# Side-chain replacements in a minibinder against 6-carboxy-5,6,7,8-tetrahydropterin synthase

The target is bacterial 6-carboxy-5,6,7,8-tetrahydropterin synthase.

Target sequence: MIIRREYRFEASHQLTRHPGRCQRLHGHSYRFLVDVEGPIERDQEMVLDFEDLDRIVGEEVLARLDHYHLNDVIDYPTAEWIAVWIWRALAPRLPGLRRVELFEMDGASVIYRGEDPDAR

Starting minibinder: GRNYILYSEGETQFYEIALRLARELSDEYELEFFANERFLFFQVKSREGRENSFFVSFDGRYYLARFNNKEVFRLRSREELVRKVKELLRR

Modelled complex:
């Protein structure tokens, strides 16, 4: 079974490798979805307690990205690399982590499932 | 000259704060601002090349200002915020 939670953070970034005028300082209200897969555990009849999920995401992601200039946290903070960063921050504490989906704007997202992003 | 660049998504409180900061600081510093409805981020460069950054938001009661992605200050007013920015730039 899969559970899903939505989180938000405010951050700025600058993408200096973009040609021309796209390299301006700018920011977004980011939104992301975290999917955790597992059986319904018999002790609580839950896949994972949402309060525990919220604590883990708060400590590992929001405390480090919310109200930050992302270039000082992530080497090159495109939506893709932000999603990879979120996955890597969460995976050690969420063994059932299945998917991270990151939105910079409504209707456009990056979906990351833990594959090797450096496979070229 | 242009001692500042201000990119803003609308005429928000953060746009107004950026204009205030530009008026008070642009004679001495080079500034670059991004403002929207939720926050202000800006970078400040001295003539000697020293760089600082500020991330400013408002939680309904306080302005929260993060200095250089590290220290967070809670300010009760725009006036206190401007004074704190000037104080931190003199460090």
């Amino acid at each position: 079974m899969i559970i899903r939670r939505e989180y938000r953070f405010e951050a700025s970034h600058q993408l200096t490798r973009h040609p021309g005028r796209c390299q301006r300082l700018h920011g977004h209200s980011y939104r992301f979805l975290v999917d955790v897969e597992g059986p319904i555990e018999r002790d609580q009849e839950m896949v994972l307690d949402f309060e525990d999920l919220d604590r883990i995401v708060g400590e590992e992601v929001l405390a480090r990205l919310d109200h930050y200039h992302l270039n000082d946290v992530i080497d090159y903070p495109t939506a893709e690399w932000i999603a990879v960063w979120i996955w890597r921050a969460l995976a050690p504490r969420l063994p059932g982590l299945r998917r991270v989906e990151l939105f910079e704007m409504d209707g456009a997202s990056v979906i990351y499932r833990g594959e090797d992003p450096d496979a070229r | 000259g242009r001692n500042y660049i201000l990119y803003s998504e609308g005429e928000t409180q953060f746009y107004e704060i950026a204009l205030r900061l530009a008026r008070e600081l642009s004679d001495e510093y080079e500034l670059e601002f991004f403002a929207n409805e939720r926050f202000l981020f800006f970078q400040v460069k001295s003539r000697e090349g020293r760089e600082n950054s500020f991330f400013v938001s408002f939680d309904g009661r306080y302005y929260l200002a993060r200095f250089n992605n590290k220290e967070v200050f809670r300010l009760r007013s725009r006036e206190e915020l401007v004074r704190k920015v000037k104080e931190l730039l003199r460090r």

None of these binders has been made or assayed, so every structure and binding effect is a prediction.

## 1. Design R47P

R47P is predicted to be neutral. The binder's Arg47 lies in a loop with no lasting contact to the target, and proline makes none either, which probably explains the indifference. The starting design remains the current lead.

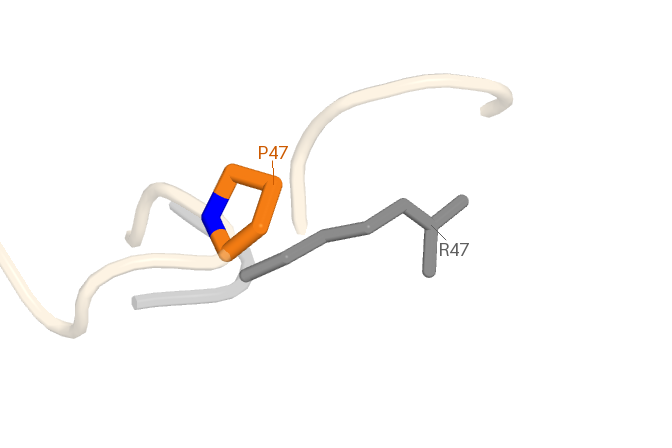
R47P, with no target residue near enough to draw; close-ups show the old side chain in gray, the new one in orange and target residues in blue. Dashes in these pictures mark polar contacts in a single prediction; some don't hold up in repeat predictions, and the text doesn't count them.

## 2. Design F55L

F55L is predicted to impair binding severely. From the binder's fourth strand, Phe55 rests against the target's Glu10, Ala11, His67 and Tyr68. With leucine, no reliable bound arrangement emerges. A smaller, branched side chain may be unable to span these residues as a flat ring does.

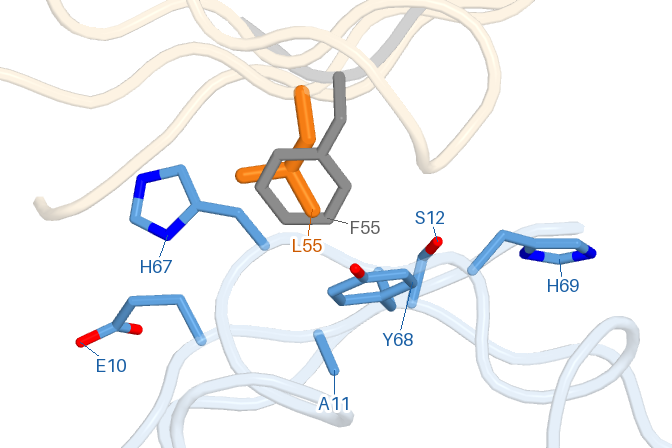
F55L beside target residues Glu10, Ala11, His67 and Tyr68.

## 3. Design F34Y

F34Y is predicted to be tolerated. Phe34, on the binder's second strand, covers the target's Leu25, His26 and Gly27. Tyrosine preserves this packing and adds a hydrogen bond to the Gly27 backbone, but with no clear advantage, so the replacement is not kept.

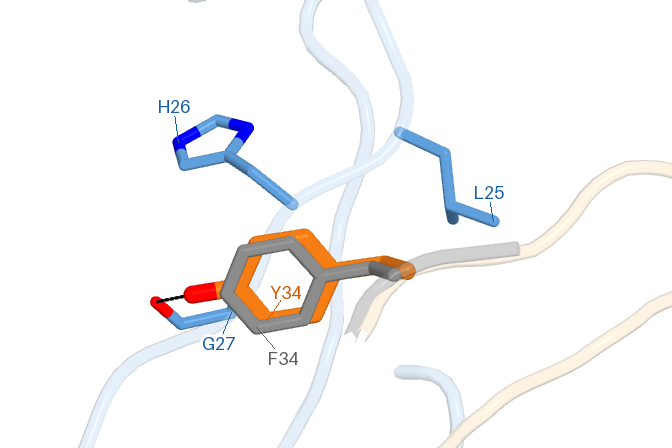
F34Y with the target's Leu25, His26 and Gly27.

## 4. Design F55Y

With F55Y, computed binding goes down sharply. Tyrosine retains the ring that lay against the target's Glu10, Ala11, His67 and Tyr68, yet the complex can no longer be modelled with confidence. The added hydroxyl may lack room or a polar partner. Together with the leucine result, this suggests a close fit around phenylalanine.

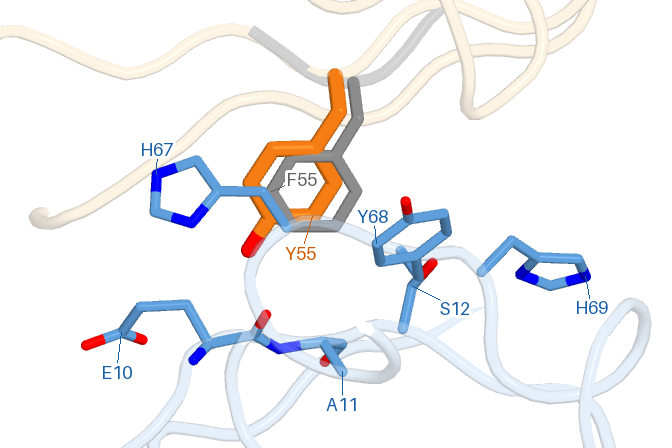
F55Y near target residues Glu10, Ala11, His67 and Tyr68.

## 5. Design R74K

R74K leaves computed binding essentially unchanged. Neither arginine nor lysine at this position on the binder's sixth strand engages the target consistently, and the positive charge is conserved. The current lead stands.

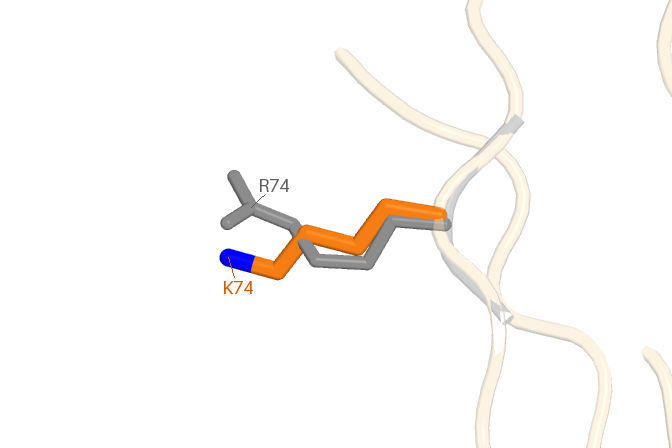
R74K, with no target residue close enough to be shown.

## 6. Design N69S

N69S brings a large predicted gain. In a binder loop, Asn69 packs against the target's Tyr68 and hydrogen-bonds to Asp72 and the His69 backbone. Serine gives up the backbone bond but keeps the other interactions and now also packs against Asp72.

Elsewhere, the binder's Phe39 gains contact with the target's Ala11, while binder Arg38 loses its hydrogen bond to target Ser29. The shorter side chain may let the binder settle more snugly. This design becomes the current lead.

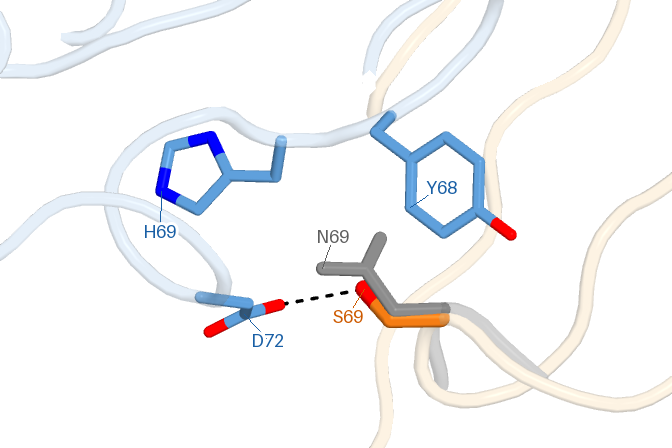
N69S with the target's Tyr68, His69 and Asp72.

## 7. Design F34Y

Added to N69S, F34Y is again predicted to be neutral. The ring still lies over the target's Leu25, His26 and Gly27, and the hydrogen bond to the Gly27 backbone reappears. That bond may only repay the cost of drawing a hydroxyl out of water. Phe34 stays.

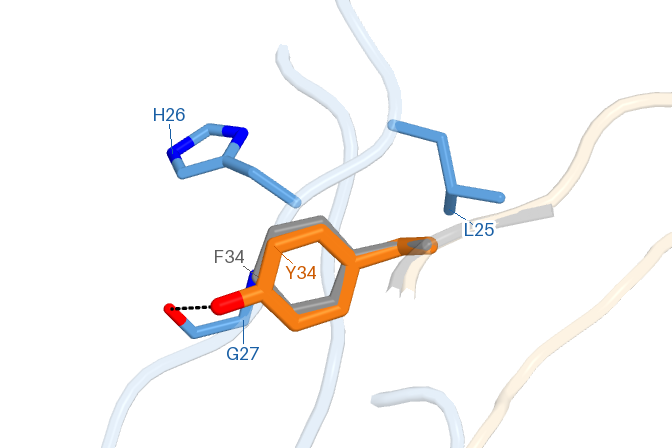
F34Y alongside target residues Leu25, His26 and Gly27.

## 8. Design F55Y

F55Y is predicted to be highly damaging in the N69S background too. In the current lead, Phe55 touches the target's Ala11, His67 and Tyr68, whereas the tyrosine version yields no dependable model of the complex. The repeat strengthens the inference that this site cannot accommodate the hydroxyl.

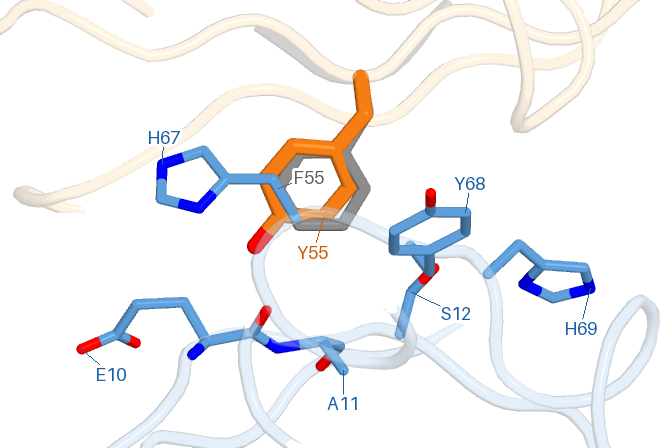
F55Y beside the target's Ala11, His67 and Tyr68.

## 9. Design F39N

A large predicted loss follows F39N. Phe39 extends from a binder loop onto the target's Glu10, Ala11 and Gly27. With asparagine, the binder's placement becomes uncertain. Alanine and glycine leave room for a broad ring to approach the backbone, and a short polar amide probably cannot cover that surface.

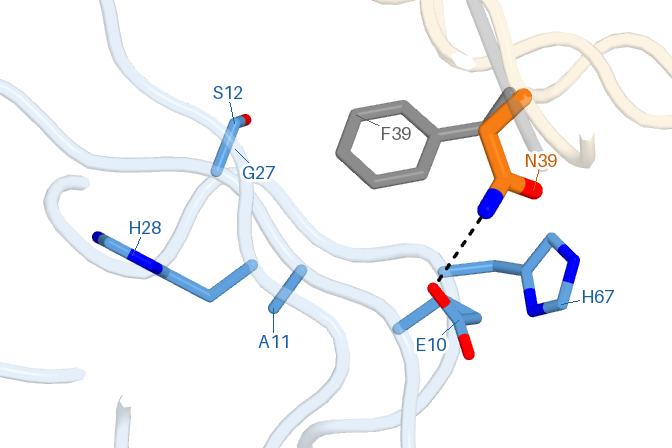
F39N near target residues Glu10, Ala11 and Gly27.

## 10. Design F34I

F34I is predicted to impair binding. Isoleucine still meets the target's Leu25 and His26 but no longer reaches Gly27, and the binder's Phe39 loses touch with target Ala11. Hydrophobicity alone seems insufficient here, since both aromatic side chains extend across the whole patch.

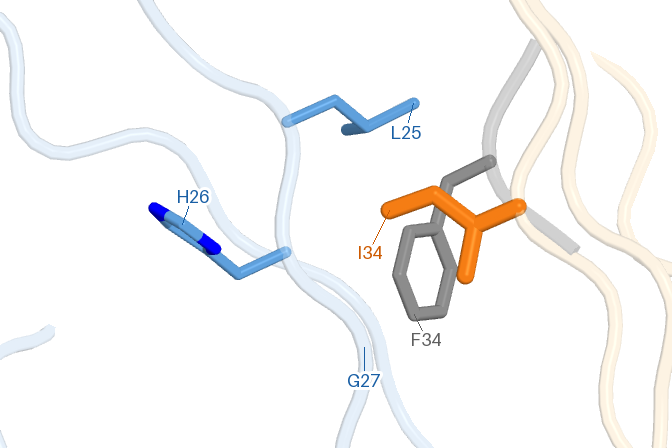
F34I with the target's Leu25, His26 and Gly27.

## 11. Design F41M

Computed binding goes down with F41M. On the binder's third strand, methionine contacts the same target residues as Phe41: Ser12, Leu25 and His69. New hydrogen bonds even form, from binder Glu32 to the target's Leu25 backbone, Arg38 to Ser29, and Gln43 to Gln14, although binder Phe39 loses contact with Ala11.

These contacts do not readily explain the outcome. A flexible chain may simply fill the space less well than a rigid ring.

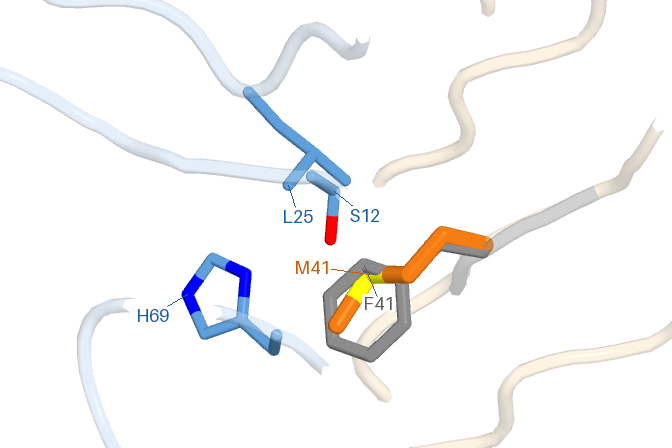
F41M among target residues Ser12, Leu25 and His69.

## 12. Design Q43R

Q43R is predicted to improve binding. Gln43, also on the binder's third strand, only grazes the target's His69. Arginine hydrogen-bonds to both Gln14 and His69 of the target, plausibly because it is longer and ends in a group rich in donors. The current lead now carries N69S+Q43R.

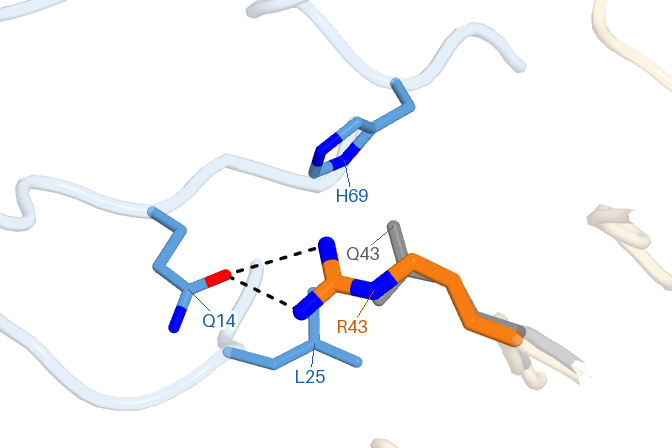
Q43R with the target's Gln14, Leu25 and His69.

## 13. Design F39M

F39M is predicted to be deleterious. In the current lead, Phe39 lies against the target's Glu10, Ala11, Ser12 and Gly27. Methionine trades the Ser12 contact for one with His28 and keeps the rest. The penalty is milder than with asparagine in the earlier lead, suggesting that nonpolar bulk helps but a ring fits best.

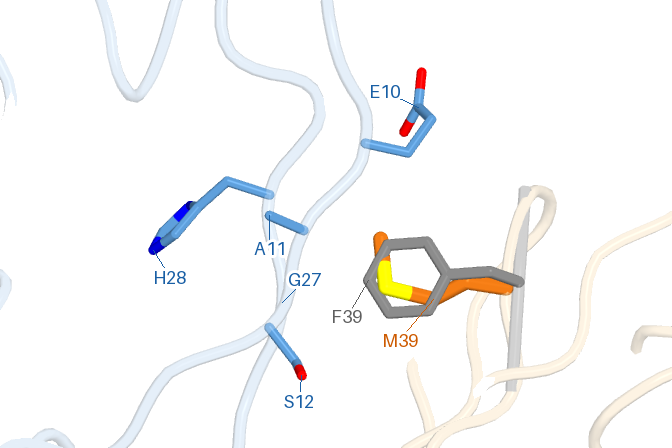
F39M beside target residues Glu10, Ala11, Ser12, Gly27 and His28.

## 14. Design F34L

F34L gives a predicted loss. Like isoleucine, leucine holds on to the target's Leu25 and His26 while falling short of Gly27. The shared pattern points to the reach of an aromatic ring as the useful feature at binder position 34.

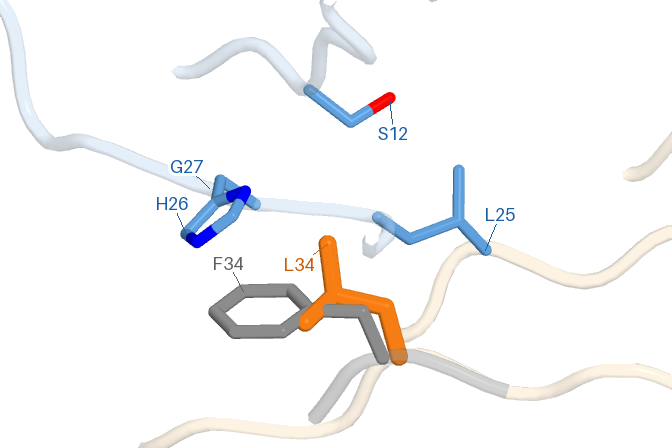
F34L near the target's Leu25, His26 and Gly27.

## 15. Design S57A

S57A is predicted to be beneficial. Ser57, on the binder's fourth strand, hydrogen-bonds to the target's His67, while alanine simply packs against that residue. The bond was perhaps worth less than the cost of stripping water from the hydroxyl. The replacement is kept, making N69S+Q43R+S57A the current lead.

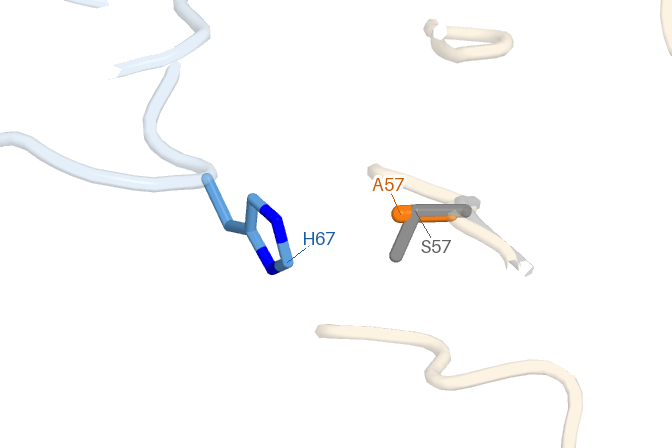
S57A next to the target's His67.

## 16. Design E32F

E32F is predicted to be severely damaging. Glu32, on the binder's second strand, packs against the target's Leu25. Phenylalanine might seem a natural partner for leucine, yet it hardly makes contact. The ring may fit poorly or the lost charge may matter, but the contacts alone do not account for so large an effect.

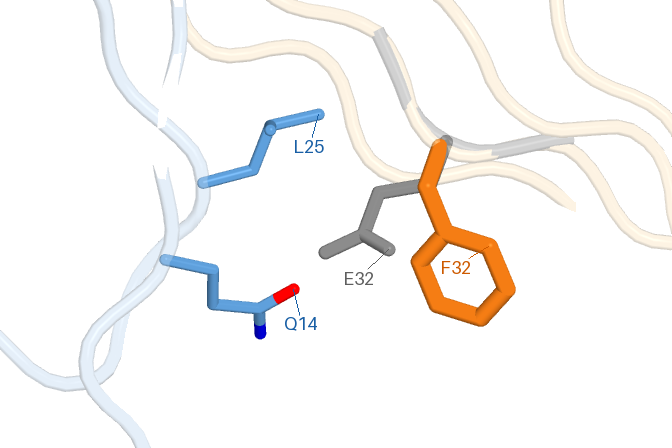
E32F with target residues Gln14 and Leu25.

## What the target wants from a binder

The best design overall is N69S+Q43R+S57A, with a confidently modelled interface and a large predicted gain in binding over the start.

Final minibinder: GRNYILYSEGETQFYEIALRLARELSDEYELEFFANERFLFFRVKSREGRENSFFVAFDGRYYLARFNSKEVFRLRSREELVRKVKELLRR

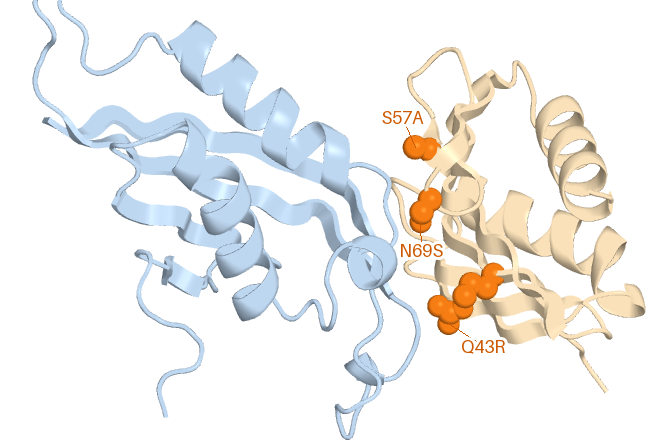
The whole final complex, with the target in pale blue, the binder in pale orange and side chains that differ from the start as orange spheres.

The predictions favor an aromatic core on the binder. Phe55 meets the target's Glu10, Ala11, His67 and Tyr68, and accepts neither leucine nor tyrosine. Phe39 covers target Glu10 to Ser12 and Gly27, while Phe41 meets Ser12, Leu25 and His69. Binder position 34 takes phenylalanine or tyrosine, either of which spans the target's Leu25 to Gly27.

Around this core, the predictions favor small binder residues at positions 57 and 69: alanine against the target's His67, and serine hydrogen-bonded to its Asp72. Position 43 suits a long donor, arginine, whose bond to target Gln14 persists in the final model. Glu32 is better kept than made aromatic. The binder's Tyr7, Arg38 and Arg66 also touch the target, at Arg24, Glu10 and His67 with Tyr68 respectively, but were never varied.

The main thing to avoid is exchanging the core rings for aliphatic or small polar side chains. Extra hydrogen bonds do not guarantee better computed binding, and the replacements tried away from the interface, at binder positions 47 and 74, offer no predicted benefit.